A tryptophan sits in a loop at the edge of our site on the 3'-5' exonuclease from Catenulispora pinisilvae. The site also offers a phenylalanine and a leucine on a helix, neighboring histidines, and a spread of lysines and arginines. Our binder is a helical minibinder of 64 residues. Every structure and every statement about binding here comes from computation, not measurement.

The target sequence, possibly one domain of the enzyme: MEIQGRHLNVVDVEATCWSGAAPPDMTSEIIEIGLTVVDVPARKRVAKHRILVRPERSTVSTFCTELTGLTQREVDTGVSFARACEILRAEHRSGSRPWTSWGDYDRKQFLRQCADTEVAYPYGEGHVNAKAVFATAHNLRRCGMDQALRTAGLPLEGRHHSGADDAWNIAALVLGLMDAGQFEV

The starting binder: MELTLEEQKAEVQRQVREYLRKNRGTGDAFEVSLEVEYYNNRDGDDDSEDYVQTVQSLLDRFRQ

Folding the sequences together gives this model.
Amino acid sequence: MEIQGRHLNVVDVEATCWSGAAPPDMTSEIIEIGLTVVDVPARKRVAKHRILVRPERSTVSTFCTELTGLTQREVDTGVSFARACEILRAEHRSGSRPWTSWGDYDRKQFLRQCADTEVAYPYGEGHVNAKAVFATAHNLRRCGMDQALRTAGLPLEGRHHSGADDAWNIAALVLGLMDAGQFEV
Amino acid sequence: MELTLEEQKAEVQRQVREYLRKNRGTGDAFEVSLEVEYYNNRDGDDDSEDYVQTVQSLLDRFRQ
Repeated sequence: MEIQGRHLNVVDVEATCWSGAAPPDMTSEIIEIGLTVVDVPARKRVAKHRILVRPERSTVSTFCTELTGLTQREVDTGVSFARACEILRAEHRSGSRPWTSWGDYDRKQFLRQCADTEVAYPYGEGHVNAKAVFATAHNLRRCGMDQALRTAGLPLEGRHHSGADDAWNIAALVLGLMDAGQFEV
Repeated sequence: MELTLEEQKAEVQRQVREYLRKNRGTGDAFEVSLEVEYYNNRDGDDDSEDYVQTVQSLLDRFRQ
């Protein structure tokens, strides 16, 4: 039995997106879920996961590929959104573990897409907006993850706007906040 | 007299357009355009105040 509060899921998603408005017949959909698991008592990142998700009501635009590095061919190999949510629940205990993301976008996108597709929302109530916590802790304006890494003196590991790499880097920022007593789960 | 949040958003967007016009064809302009569009895609999900602060910080970084 997992002890409550031992693990934290750090999540960053990439979604289909456009320069300007989405085409009228499309809606933004998650295409990558990055997940880093933090062992809270041990103060370390203990797992790095990547779930590719196949879009069903949108395609990967040229802009989306330029931003995220994800191609249509690549995301077509992903699991369905329903299966991705099942993986989060069954394999990563998303319904019971607290979770965090950089800002509110990831949480709101899951809420919208779960409602739109009639898929059960995979998370519990324990979300923390790490962007807001970081800004308060440093007495700074809220900023993107890449600027936060520079402020904290941490390297950017991997590719910015990769869901898996972003979640890994966000977890490093969150660990720093925990060590300073400024992030609570 | 202080700008409303809507007026602040319009002003920072105007500054982005001016920066992109002045720096057309540079790698920095391309990077700014990608990051601004990224935040534009998320504007309704984050606090509008977050949008203004984030885009202004981005511009400040590249205007050096």

Each candidate makes one replacement in the parent sequence, the best design up to that point.

Binder Asp50, in the third helix, lies against target Arg142 and forms a salt bridge with it. What does D50V do?

Prediction: The candidate scores below the parent sequence and cannot be placed on the target with confidence. Valine has no charge to offer the arginine, which probably explains the loss.

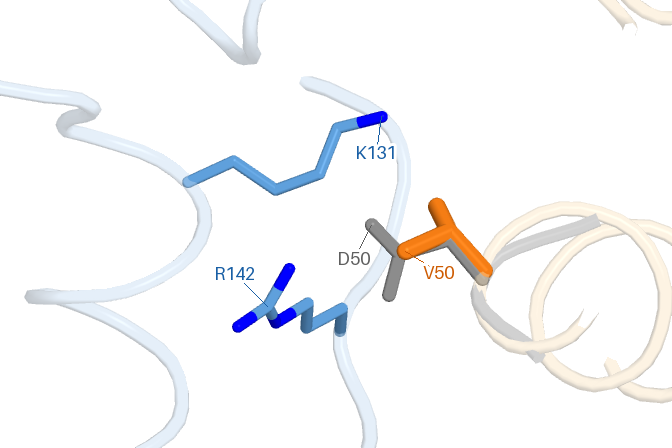
D50V laid onto the parent's pose near target Lys131 and Arg142, with the old side chain gray, the new one orange and target residues blue. Dashes in these pictures mark polar contacts in a single prediction; the discussion ignores those that don't recur across predictions.

In the second helix, binder Asn41 hydrogen-bonds to the backbone of Trp18, the target's loop tryptophan. How does N41W fare?

Prediction: The replacement is predicted to be tolerated, with no real change, and the parent stays. The new ring rests on target Cys17 and Tyr105. Meanwhile, binder Glu37 loses its hydrogen bond to target Gly20, and binder Asp45 loses contact with target Lys108 and Arg112. New packing seems to offset these losses.

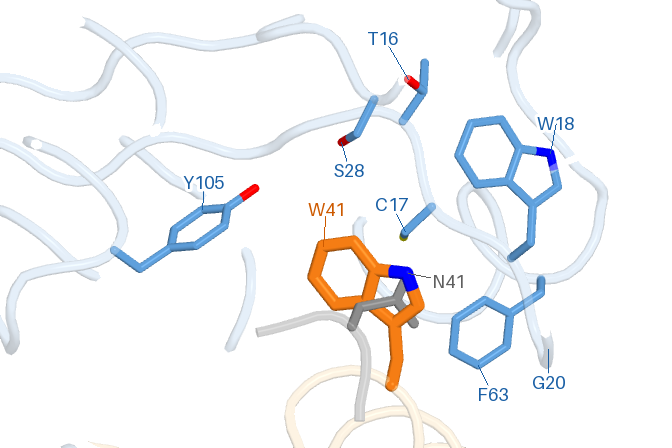
N41W with target Cys17, Trp18, Gly20 and Tyr105.

Return to binder Asp50 and its salt bridge with target Arg142. What about an aromatic ring, D50Y?

Prediction: The modelled interaction gets much weaker, and no reliable pose emerges. Tyrosine gives up the charge as valine does, and its bulk may add crowding.

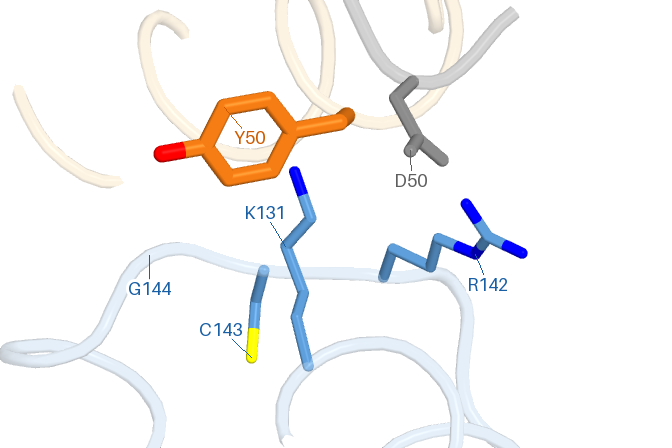
D50Y beside target Lys131, Arg142, Cys143 and Gly144.

Binder Glu35, in the second helix, touches target His161 and hydrogen-bonds to it. What follows from E35Y?

Prediction: This is computed to be strongly unfavorable, leaving the binder's placement uncertain. A rigid ring probably cannot reproduce the way the flexible carboxylate meets the histidine.

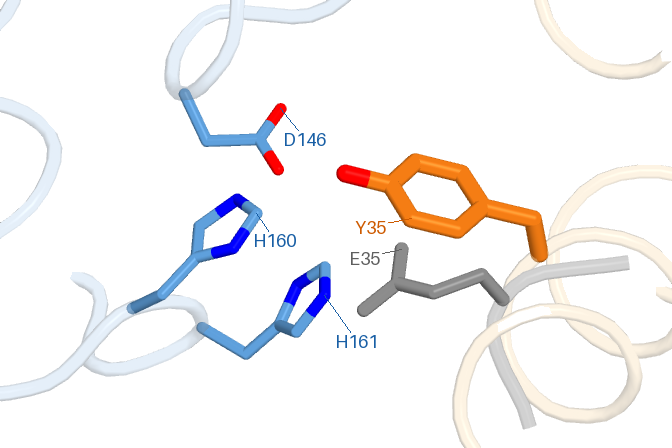
E35Y overlaid on the parent's pose, with target Asp146, His160 and His161.

Suppose the binder residue paired with target Arg142 stays polar. How does D50Q compare?

Prediction: It scores below the parent, without a dependable pose. Glutamine can hydrogen-bond but cannot form a salt bridge. Since valine, tyrosine and glutamine all fall short, negative charge is the likely requirement.

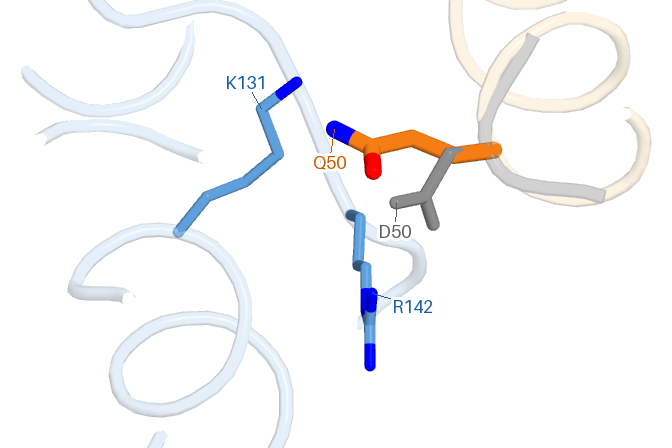
D50Q overlaid on the parent's pose, with target Lys131 and Arg142.

Binder Leu34, in the second helix, makes a hydrophobic contact with target Phe63. What happens with L34Y?

Prediction: The replacement is predicted to be harmful, and the complex is no longer confidently modelled. Aromatic rings can pair well, but this spot may suit leucine's smaller, wholly nonpolar side chain better.

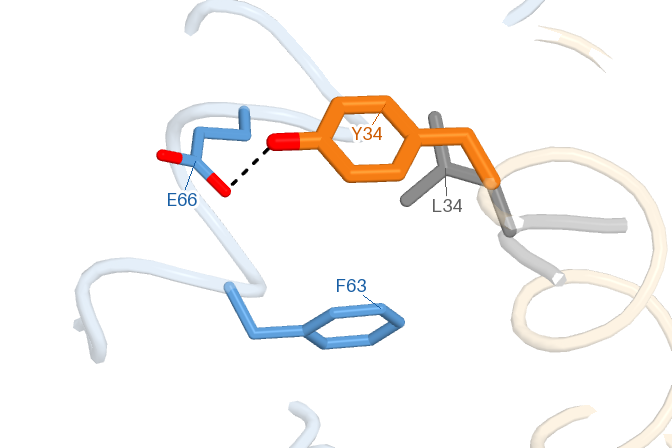
L34Y next to target Phe63 and Glu66.

Consider binder Glu35 again, hydrogen-bonded to target His161. What if the acid becomes an amide, E35Q?

Prediction: The modelled interaction gets weaker, and the pose is in doubt. Glutamine has almost the same shape, so this result and the tyrosine one both suggest that the carboxylate matters, perhaps as the stronger hydrogen-bond acceptor.

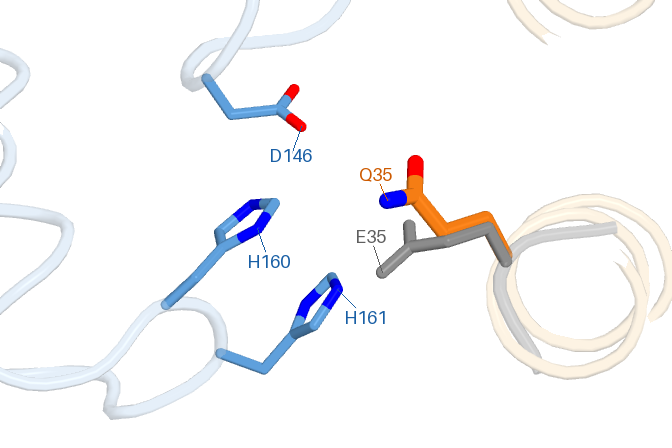
E35Q superimposed on the parent's pose, near target Asp146, His160 and His161.

Binder Glu37, also in the second helix, lies against target Ser19 and Phe63 and hydrogen-bonds to the backbone of Gly20. What does removing the side chain, E37G, do?

Prediction: The candidate scores far above the parent and becomes the new parent sequence. Gly37 only grazes Phe63, and binder Asp46 no longer sits near the like charge of target Asp104. Glycine usually costs a helix some stability, but here it may let the helix settle against the target's loop. A side chain that makes contacts can still be in the way.

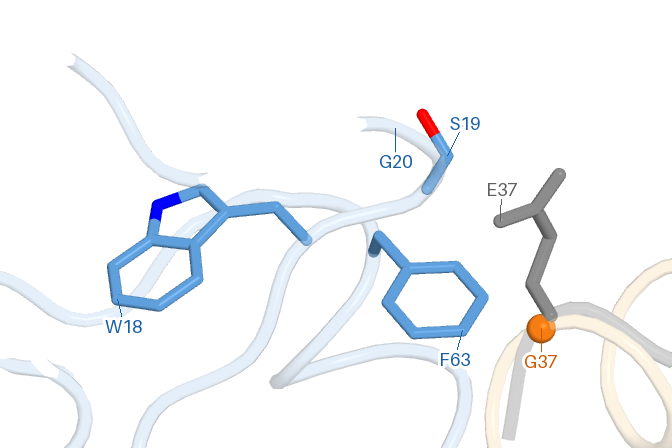
E37G with target Trp18, Ser19, Gly20 and Phe63.

In the third helix, binder Ser57 hydrogen-bonds to the backbone of target Arg142 and nestles against Cys143. How does S57N do?

Prediction: It is computed to be unfavorable. Asn57 loses the backbone bond and only brushes Cys143, and a new hydrogen bond from binder Gln53 to target Arg141 does not make up for it. Serine's short reach probably suits this close approach.

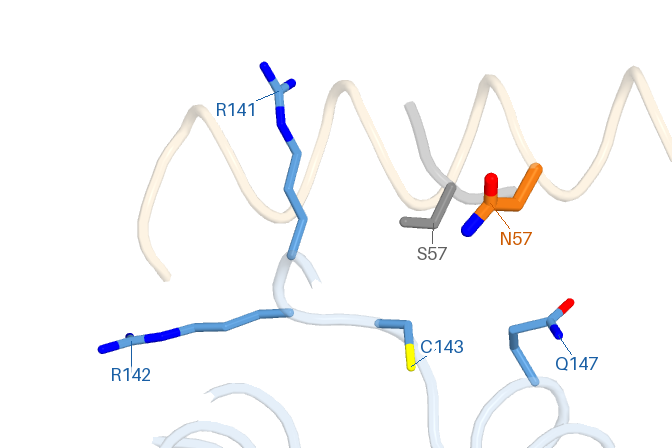
S57N with target Arg141, Arg142, Cys143 and Gln147.

Binder Asp43, in the loop after the second helix, has no consistent contact with the target. What comes of D43L?

Prediction: The replacement is predicted to be highly advantageous, and it joins Gly37 in the parent sequence. Leu43 itself just skims target Lys131, but its neighbors change partners. Binder Arg42 gains a salt bridge with target Glu14, and binder Asp46 and Asp47 form bridges with target Lys108, while binder Asp45 lets go of Tyr105 and Lys108. The benefit is probably indirect, with an acid-rich loop rearranging once one charge is removed.

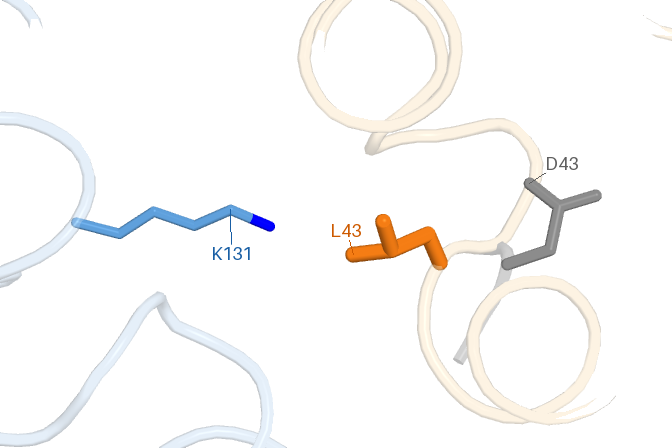
D43L near target Lys131.

Binder Tyr39, in the second helix, makes only glancing contact with target Gly144. What is the effect of Y39E?

Prediction: The modelled interaction becomes far weaker, with no trustworthy pose. So light a contact does not explain this. The ring may support the binder's own fold, or another acid may be unwelcome here.

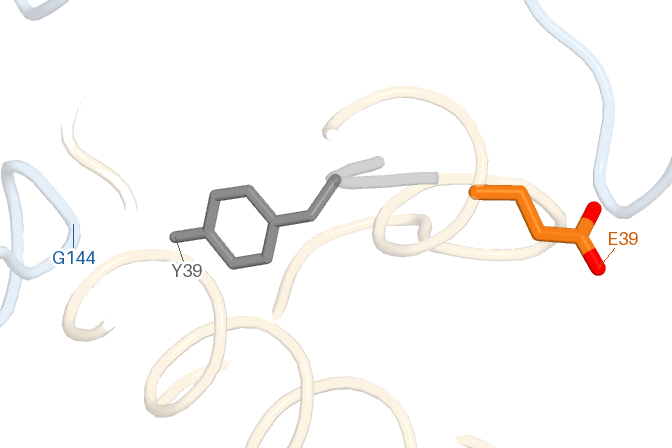
Y39E laid onto the parent's pose beside target Gly144.

Near the end of the third helix, binder Arg61 forms a salt bridge with target Asp146 but also lies against the like-charged Arg150. What does R61M do?

Prediction: It is predicted to be harmless but brings no gain, so Arg61 stays. Methionine rests on target Gln147 and Arg150. An attraction and a repulsion disappear together, and they may roughly cancel.

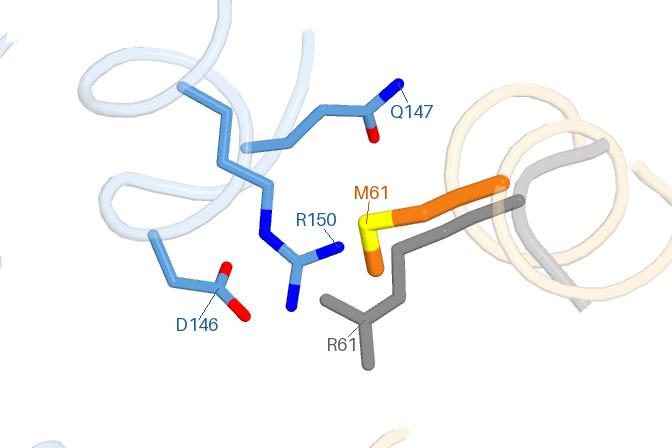
R61M with target Asp146, Gln147 and Arg150.

Binder Leu43 lightly touches target Lys131. What if it becomes positive, L43K?

Prediction: This candidate scores far below the parent. Lys43 finds no lasting partner, the binder shifts, and the salt bridges to target Glu14 and Lys108 vanish. New contacts from binder Gln8 to target Arg141, and from binder Glu49 to Arg141 and Arg142, do not compensate. Leucine outperforms both aspartate and lysine, suggesting that charge of either sign unsettles this loop.

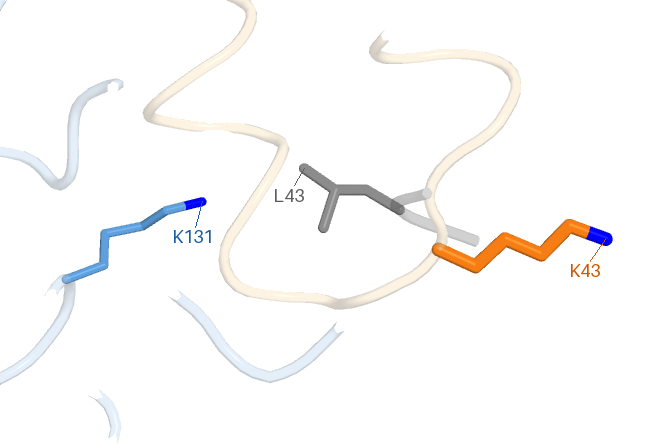
L43K near target Lys131.

Binder Asn41 now touches target Cys17 as well as bonding to the backbone of Trp18. How does N41D fare?

Prediction: It is predicted to be severely damaging, and the binder's position becomes uncertain. Tryptophan was tolerated here in an earlier parent, so the amide itself may be dispensable. More likely, a negative charge sits badly against the target's loop backbone.

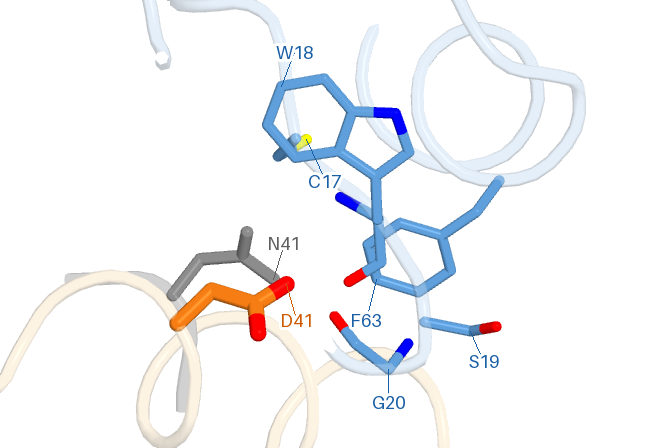
N41D superimposed on the parent's pose, with target Cys17, Trp18, Ser19, Gly20 and Phe63.

Binder Gly37 sits in faint contact with target Trp18 and Phe63. What happens when G37W sets a ring beside theirs?

Prediction: The result is computed to be very unfavorable, and no convincing pose is found. Both glutamate and tryptophan do much worse than glycine, which points to a lack of room.

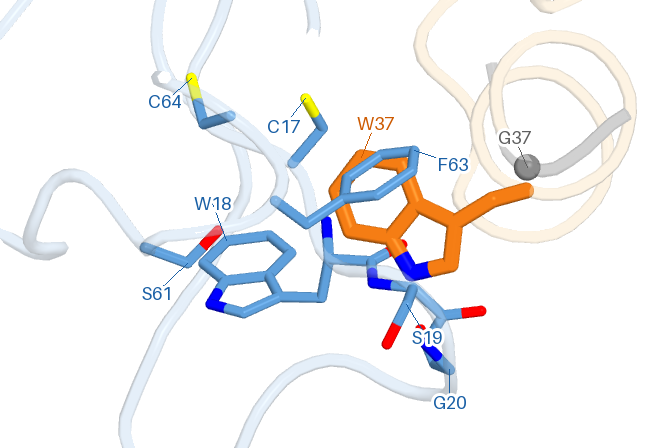
G37W overlaid on the parent's pose, with target Trp18, Ser19, Gly20, Phe63 and their neighbors.

The best design overall carries E37G and D43L. It scores far above the starting binder, and its predicted interface is confident.

Its sequence: MELTLEEQKAEVQRQVREYLRKNRGTGDAFEVSLEVGYYNNRLGDDDSEDYVQTVQSLLDRFRQ

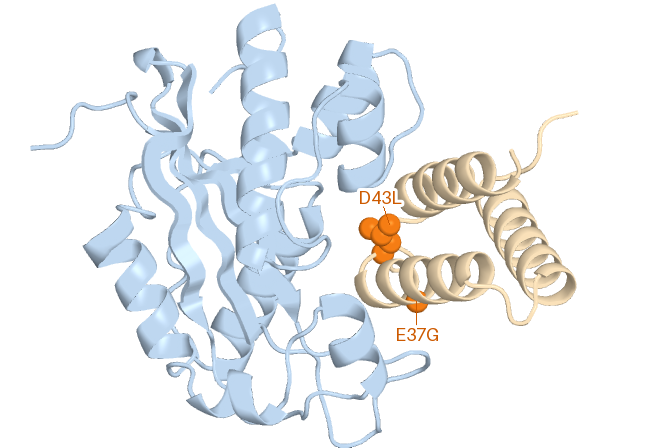
The final complex, with the target pale blue, the binder pale orange and the changed positions as orange spheres.

So what does this target want? Along the binder's second helix, the predictions favor leucine at 34 against target Phe63, glutamate at 35 for His161, and an uncharged residue at 41 beside Cys17 and Trp18. They favor leaving position 37 without a side chain and keeping tyrosine at 39. Binder Tyr38 packs against target Leu67 and His161, though it is never varied.

Around the loop, they favor nonpolar leucine at 43, with binder Arg42 reaching target Glu14 and binder Asp46 and Asp47 reaching Lys108. In the third helix, they favor aspartate at 50, which finally bridges both target Lys131 and Arg142, and a small serine at 57 for the Arg142 backbone. Position 61 accepts arginine or methionine.

The predictions argue against neutralizing the acids at 35 and 50, adding bulk at 34, 37 or 57, and placing charge at 43 or an acid at 39 or 41.